Engineer: The target is a thioredoxin family protein from Maribellus: MIVAKNEIVSAKLENLQNKYLLEILDNSFQFNPEMRLSTVYEDTLSFIDILSKEPKLIFYFSGLTCESCVQSELLRLKGKSKDIDSDNIILLVAYENIRSLFLMCRSNEVNYPAYIILEDSFGLNADAQHLPYYFVADDYLWMKDFFAIDQNTPEITDKYLEIIFSKYFQ

The starting binder is an antibody Fv: VH: QVQLQQWGAGLLKPSETLSLTCAVYGVSSRRYISYWIRQPPGKGLEWIGEIWNRGYGFYNPSLKSRVTISVDTSKNQFSLKLSSVTAADTAVYYCARLLLESDTFPSGDTEIWGQGTMVTVSS VL: DIQMTQSPSSLSASVGDRVTITCRASQSIDITVNWYQQKPGKAPKLLIYANSFLDSGVPSRFSGSGSGTDFTLTISSLQPEDFATYYCQQENSDTGTFGQGTKLEIK

Predicted complex (target, then binder):
Amino acid sequence: MIVAKNEIVSAKLENLQNKYLLEILDNSFQFNPEMRLSTVYEDTLSFIDILSKEPKLIFYFSGLTCESCVQSELLRLKGKSKDIDSDNIILLVAYENIRSLFLMCRSNEVNYPAYIILEDSFGLNADAQHLPYYFVADDYLWMKDFFAIDQNTPEITDKYLEIIFSKYFQ
Amino acid sequence: QVQLQQWGAGLLKPSETLSLTCAVYGVSSRRYISYWIRQPPGKGLEWIGEIWNRGYGFYNPSLKSRVTISVDTSKNQFSLKLSSVTAADTAVYYCARLLLESDTFPSGDTEIWGQGTMVTVSS
Amino acid sequence: DIQMTQSPSSLSASVGDRVTITCRASQSIDITVNWYQQKPGKAPKLLIYANSFLDSGVPSRFSGSGSGTDFTLTISSLQPEDFATYYCQQENSDTGTFGQGTKLEIK
């Protein structure tokens, strides 16, 4: 019991160390405004087209993110965003095709704007590890408040969302 | 009020190409997904494939090499072609359409089916 | 290829009975399941989409549940108009495979 508990704590510490490094490395990134996106309605647009002067909270995930992990995070996000205009929150999804995006949106009752990335990824260090993440962006195109999601420490994600909503959306 | 009407040849010889058309009435310009499904006599449903209104298609892997689904948005029609038919392709063929009413999921979506077309391939 | 196996293949039940029909997927990738009702000589009718959401106008006695590889359709109190064949359909990124069907006969 003590050995198994120490192994769990060590794994959490290692994950937090990796997350800390990613948040340093990926938080200095300028977006390509011409990154191609698609809606479930087959409309193609550019990343700049979904941004404005007002900040957007972006939740990014991919087909490598497990379904239950996506469902859990969407439930968290919905619970924390009750008083937030749903247009301020955007899903960017690195799925294989628009059918996958449609099915995810339908099964999770997604009411945020959602887009599939038509390119491979942003090219972040987190992308090389296939991790889901949050960030804030506006039409200035610089990464703000990058947050690598660690599903083993959900209480940290709760605090991140509380801080972000207070900082940008009140 | 929305109806699907389907038509096409109901009797084919082996090696011919099955060709069916489905027209949508009572709906003008809305976003949608169009499907073809078949049912051999006395058997279950088989998904053939679907096409999205700007042309993205998804097909049953066992039929993919022989199937073409097309959409004509100006006529509000979509079609199925199945090449090199055999007796195993004898079935009732249904068209169907999912009407996507809004940008939010899953509210307002309606799924409408055609009446079915019996296609017989002589043995 | 994802295969969907329904059970039972057929059943008889009385009005008022609770009926459960199951589908099992051959693999546990991210899929969702729709349920269809088909009466003799008619096109199928959607009942349940994305595992558990009732289609518009479907009576609340119908419910769907499940995840992973095991999915169920439940009719809480069977009515005379519910005799039909029921099909599950899985949907994933590439396919929309139907189960072989379950014939429900009213006793």

How does it sit?

Analyst: Every structure and effect here is computed by a prediction model, with no binding measurements. Numbering runs sequentially along each chain; binder residues carry VH or VL, and unprefixed residues are the target's.

The Fv covers the helix bearing Ile98, Arg99, Phe102 and Arg106, plus the neighbouring Val40 to Asp43 stretch. Hydrophobic VH side chains surround Phe102, while VH Glu50 and VL Glu91 form salt bridges with Arg99.

Engineer: What does VH R54K+Y56F+L100F+T104K do?

Analyst: VH Arg54 contacts Glu42 and Asp43, VH Tyr56 meets Ile98, VH Leu100 covers Tyr41 and Phe102, and VH Thr104 grazes Val110. The step is predicted to stabilize the complex and becomes the running best. VH Lys104 pairs with Asp87, hydrogen-bonds to Ser86 and touches Asn111, while the other positions keep their partners. That added polar anchor may help, though no swap is isolated.

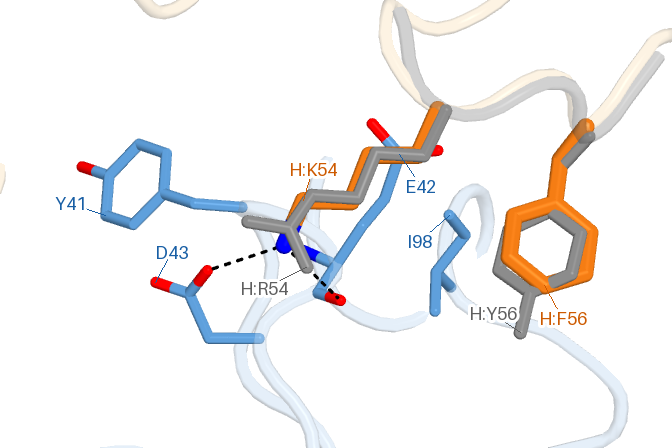
VH R54K+Y56F near Tyr41, Glu42, Asp43 and Ile98, with old side chains gray, new ones orange and target residues blue. In every panel, a dashed line is a polar contact in that particular model; the text counts only contacts that most of the models share.

Engineer: And VH F56I with VL D30G+T95P?

Analyst: VH Phe56 rests against Glu42 and Ile98, VL Asp30 sits near like-charged Glu67, and VL Thr95 makes a backbone hydrogen bond to Arg99. Predicted binding is much weaker. VH Ile56 loses Ile98, and the third VL loop loses backbone bonds to Arg99 and Asn97. Proline may distort that loop, outweighing any relief of repulsion.

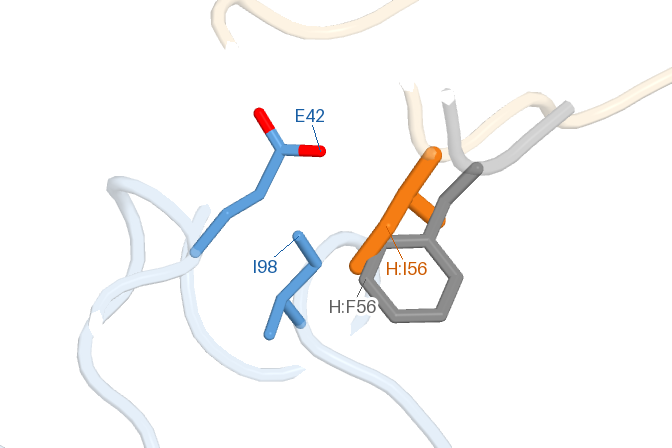
VH F56I beside Glu42 and Ile98.

Engineer: What about VH N53P+F56T?

Analyst: The VH Asn53 backbone bonds to Glu42, and VH Phe56 touches Glu42 and Ile98. This ranks higher and is carried forward. VH Thr56 hydrogen-bonds to Glu42 while retaining Ile98, so its hydroxyl and methyl seem suited to this mixed surface. VH Pro53 has no lasting contact but may stiffen the loop.

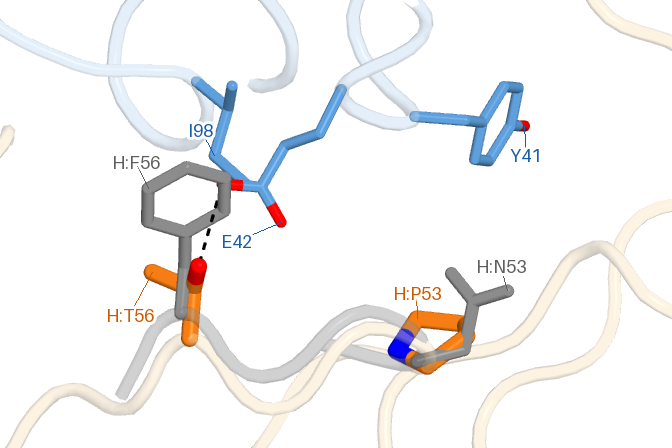
VH N53P+F56T with Tyr41, Glu42 and Ile98.

Engineer: How does VH R31M+E50Q+K54R with VL T95Y fare?

Analyst: VH Arg31 touches Tyr41, VH Lys54 engages Glu42 and Asp43, and VH Glu50 and VL Thr95 hold Arg99. The step is predicted to be very damaging. VH Gln50 offers Arg99 only a neutral hydrogen bond, the pose shifts, and VH Lys104 leaves Asp87. Losing those salt bridges is a plausible cause.

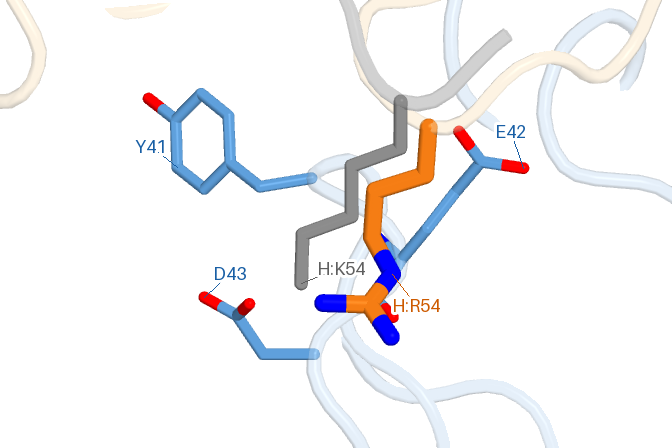
VH K54R near Tyr41, Glu42 and Asp43.

Engineer: And VH W52Y+P106Q with VL N92Y?

Analyst: VH Trp52 spans Val40, Ile98, Arg99 and Phe102, VH Pro106 meets Glu109, and the VL Asn92 backbone bonds to Arg99. The variant ranks lower. VH Tyr52 misses Phe102 here, the other new residues only brush the target, and VL Glu91 loses its salt bridge. A looser hold on Arg99 may contribute.

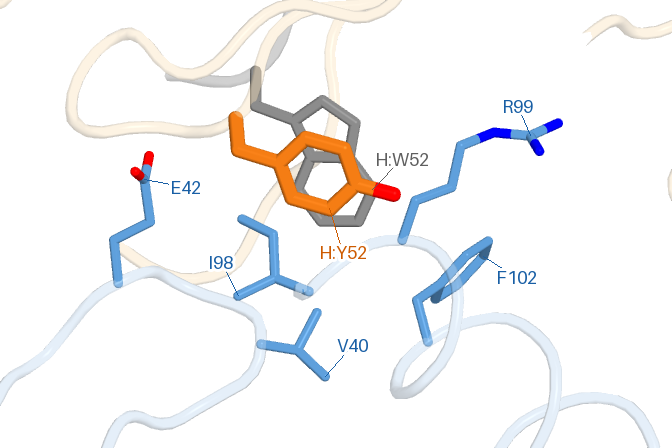
VH W52Y among Val40, Ile98, Arg99 and Phe102.

Engineer: What happens with VH F58G and VL E91W+N92Y+G96K?

Analyst: VH Phe58 lies along Asn97 to Arg99. VL Glu91 and VL Asn92 bond to Arg99, which VL Gly96 skims. This ranks far lower, and no reliable binding arrangement emerges. New contacts cannot be read, but removing an acid and adding lysine beside Arg99 is probably unfavorable.

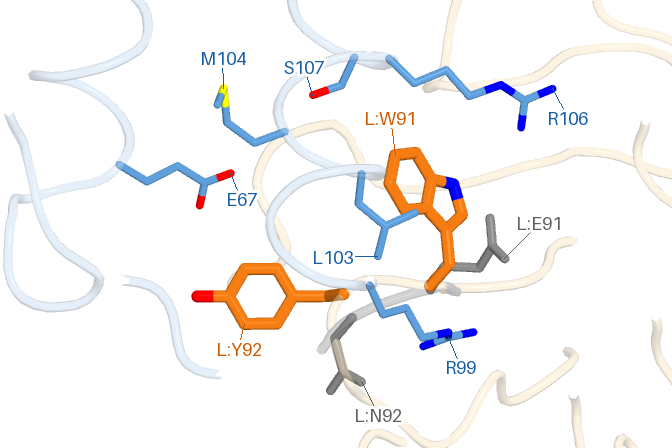
VL E91W+N92Y, overlaid on the earlier pose, near Glu67, Arg99 and Leu103.

Engineer: What about VH Y32F+W52F+E111L?

Analyst: Of these, only VH Trp52 has steady contacts, with Val40, Ile98, Arg99 and Phe102. The step is predicted to be advantageous, giving a new running best. VH Phe52 keeps those partners and adds Glu42, while VH Trp47 reaches Arg99. The smaller ring may fit more closely. VH Phe32 only grazes Tyr41 and VH Leu111 stays clear, though either could act indirectly.

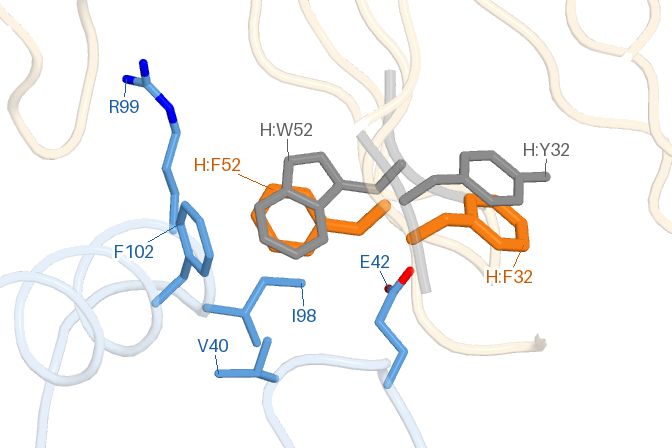
VH Y32F+W52F with Val40, Glu42, Ile98, Arg99 and Phe102.

Engineer: And VH F52M+F100Y?

Analyst: VH Phe52 fills that same patch, and VH Phe100 covers Tyr41 and Phe102. The pair is predicted to destabilize the complex greatly. VH Met52 loses Val40 and Phe102, and VH Phe105 loses a backbone bond to Val110. VH Tyr100 keeps its partners, so the missing ring is suspect, although the added hydroxyl could also cost.

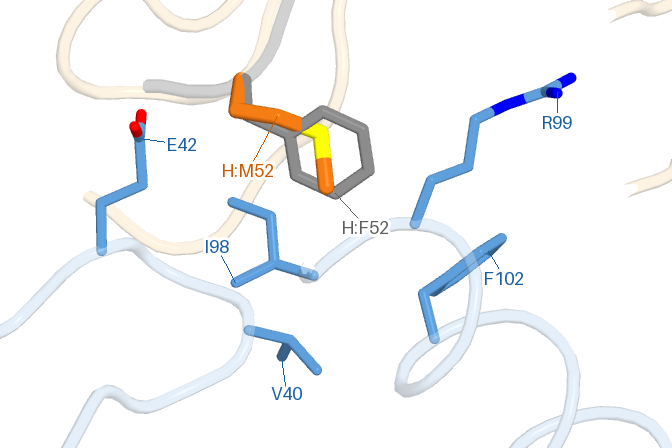
VH F52M beside Val40, Ile98 and Phe102.

Engineer: How about VH T56I+F58Y+F105Y with VL N92R?

Analyst: VH Thr56 bonds to Glu42, VH Phe58 and VL Asn92 contact Arg99, and VH Phe105 nestles among Phe102, Cys105, Arg106 and Glu109. Predicted binding is far weaker. VH Tyr105 leaves that site, and VH Ile56 cannot make the side-chain hydrogen bond. The site may lack room for tyrosine's hydroxyl.

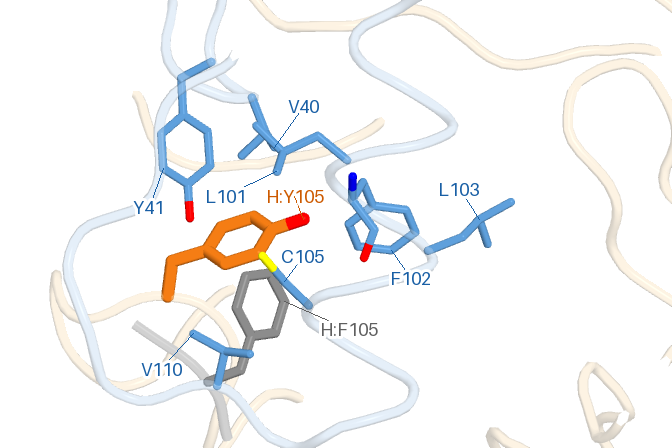
VH F105Y near Tyr41, Phe102, Cys105 and Val110.

Engineer: What does VH F32A+F58G+F105S do?

Analyst: These rings respectively brush Tyr41, cover Asn97 to Arg99, and lodge beside Phe102. Replacing them is predicted to be highly damaging. VH Ala32 and VH Gly58 make no lasting contact, and VH Ser105 just bonds to the Val110 backbone. VH Pro106 moves against Phe102 and Cys105, apparently without making up for the lost packing.

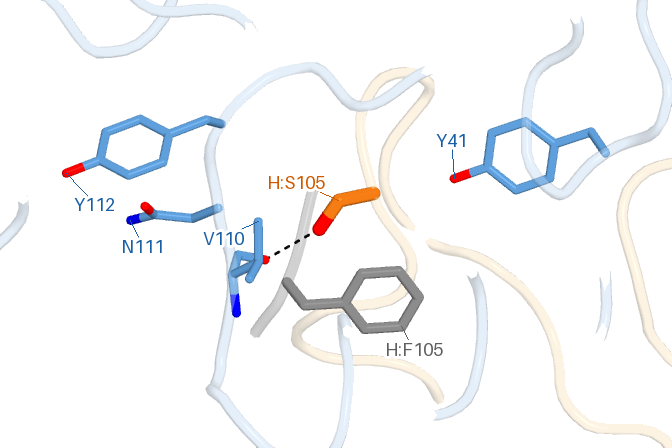
VH F105S near Tyr41 and Val110, with the old binder overlaid on the new pose.

Engineer: And VH F52W+K54R+K104Y+D109T?

Analyst: VH Phe52 sits between Val40 and the helix. VH Lys54, VH Lys104 and VH Asp109 pair with Asp43, Asp87 and Arg106, respectively. This ranks far below the running best. VH Trp52 and VH Arg54 keep most contacts, but VH Tyr104 moves to Pro113 and VH Thr109 merely hydrogen-bonds to Arg106. The lost charge pairs probably matter.

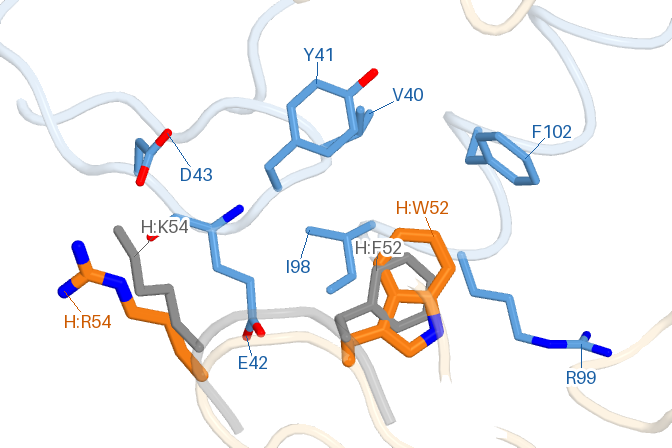
VH F52W+K54R with Val40, Glu42, Asp43 and Phe102.

Engineer: What about VH I33K+F52A+T56E with VL S93N?

Analyst: VH Ile33 and VH Phe52 touch Phe102, VH Thr56 bonds to Glu42, and VL Ser93 skims the helix. The variant ranks much lower, with no dependable placement on the target. Possible causes are the missing ring, a charge against Phe102 and an acid facing Glu42.

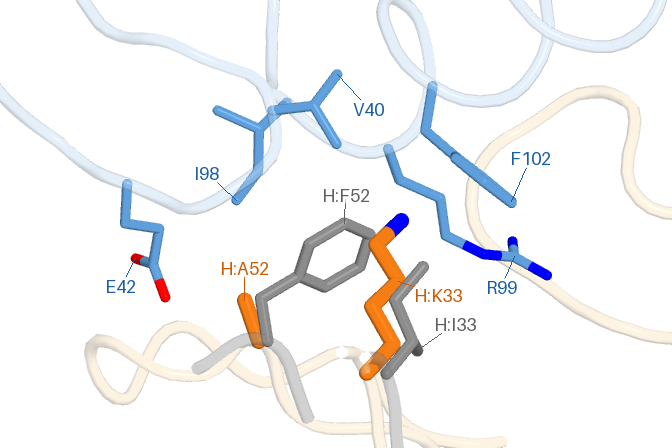
VH I33K+F52A, overlaid on the earlier pose, near Val40, Ile98 and Phe102.

Engineer: And VH D109Y with VL E91P?

Analyst: VH Asp109 pairs with Arg106; VL Glu91 pairs with Arg99 and touches Leu103. These swaps are predicted to destabilize the complex severely. Both salt bridges give way to hydrogen bonds, and VH Phe105 slips off Phe102. Neutral partners seem poor substitutes beside these arginines.

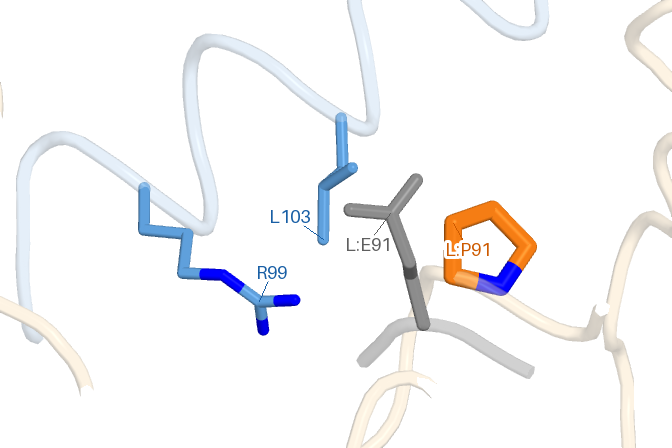
VL E91P beside Arg99 and Leu103.

Engineer: How does VH R31V+F52Y+F105Y fare?

Analyst: VH Arg31 leans on Tyr41, and both rings contact Phe102. Predicted binding is weaker. VH Val31 and VH Tyr52 keep their partners, but VH Tyr105 again leaves the helix, turning toward Tyr41, Asn111 and Tyr112, while VH Lys104 loses Ser86 and Asn111. That rearrangement is the likeliest cost.

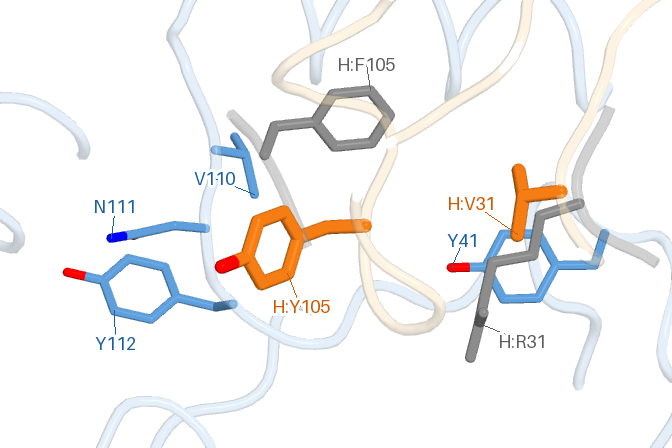
VH R31V+F105Y near Tyr41, Asn111 and Tyr112, with the old binder overlaid on the new pose.

Engineer: What happens with VH E50W+F105E and VL F53K+G96E?

Analyst: VH Glu50 pairs with Arg99, which VL Gly96 grazes. VH Phe105 lies against the helix, and VL Phe53 against Ser107 and Glu109. The step ranks far lower. VL Lys53 pairs with Glu109 and VL Glu96 with Arg99, but the original Arg99 bridges vanish and VH Glu105 hardly reaches the target. The new charge pairs apparently cannot repay those losses.

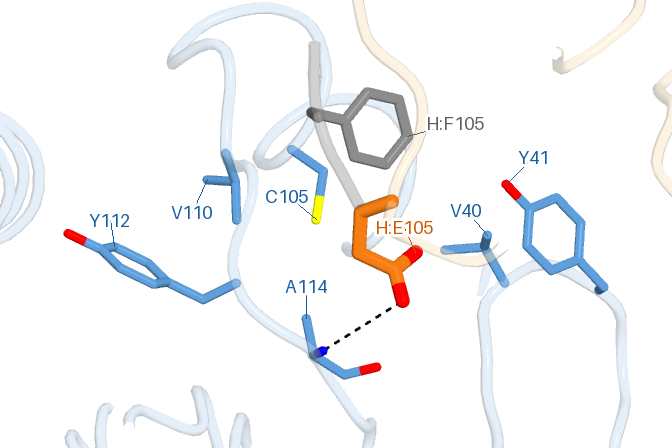
VH F105E near Tyr41, Cys105 and Val110, with the old binder overlaid on the new pose.

Engineer: And VH F52A+K54F+L98R?

Analyst: VH Phe52 and VH Leu98 contact Phe102, and VH Lys54 pairs with Asp43. Much weaker binding is predicted. VH Ala52 reaches only Glu42, VH Phe54 gives up Asp43, VH Arg98 approaches Arg106, and VH Lys104 loses Asp87. Lost packing, broken bridges and repulsion probably combine.

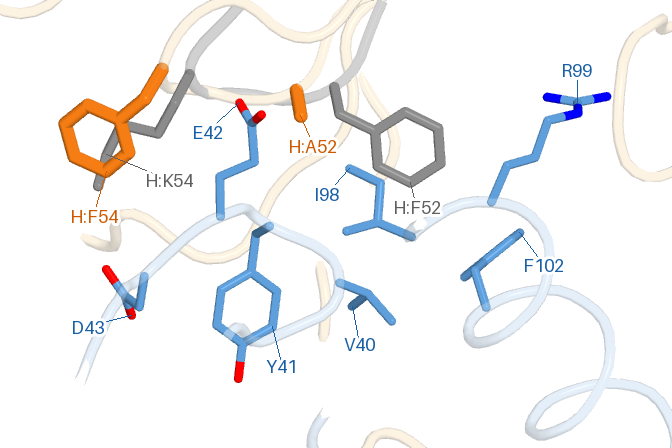
VH F52A+K54F with Glu42, Asp43 and Phe102.

Engineer: Which design is best overall?

Analyst: The one from step seven, which ranks far above the start and has a confidently predicted interface. It carries VH Y32F+W52F+N53P+R54K+Y56T+L100F+T104K+E111L.

Its sequence is: VH: QVQLQQWGAGLLKPSETLSLTCAVYGVSSRRFISYWIRQPPGKGLEWIGEIFPKGTGFYNPSLKSRVTISVDTSKNQFSLKLSSVTAADTAVYYCARLLFESDKFPSGDTLIWGQGTMVTVSS VL: DIQMTQSPSSLSASVGDRVTITCRASQSIDITVNWYQQKPGKAPKLLIYANSFLDSGVPSRFSGSGSGTDFTLTISSLQPEDFATYYCQQENSDTGTFGQGTKLEIK

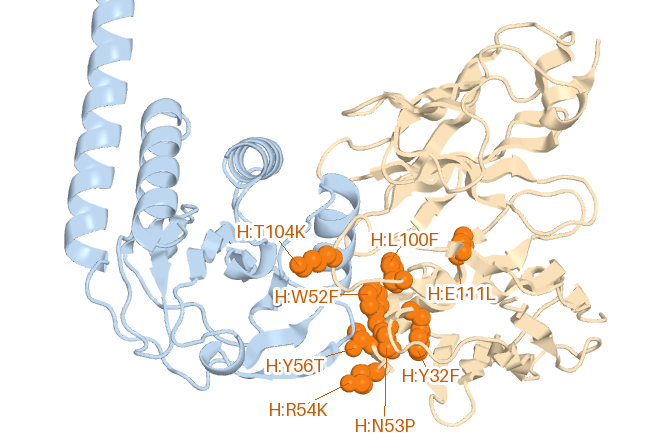
The final complex, with the target pale blue, the binder pale orange and changed side chains as orange spheres.

Engineer: So what does this target want?

Analyst: Swaps always come in groups, so individual roles are inferred. The predictions favor a hydrophobic centre around Phe102 and Ile98, with phenylalanine at VH 52, 58, 100 and 105, supported by VH Ile33 and VH Leu98. Around it they favor complementary charges: VH Glu50 and VL Glu91 for Arg99, VH Asp109 for Arg106, VH Lys54 for Asp43 and VH Lys104 for Asp87. Threonine suits VH 56, between Glu42 and Ile98.

They disfavor removing the central rings, putting tyrosine at VH 105, placing positive charges against Phe102, neutralizing the acids that hold the target's arginines, and introducing proline at VL 91 or 95.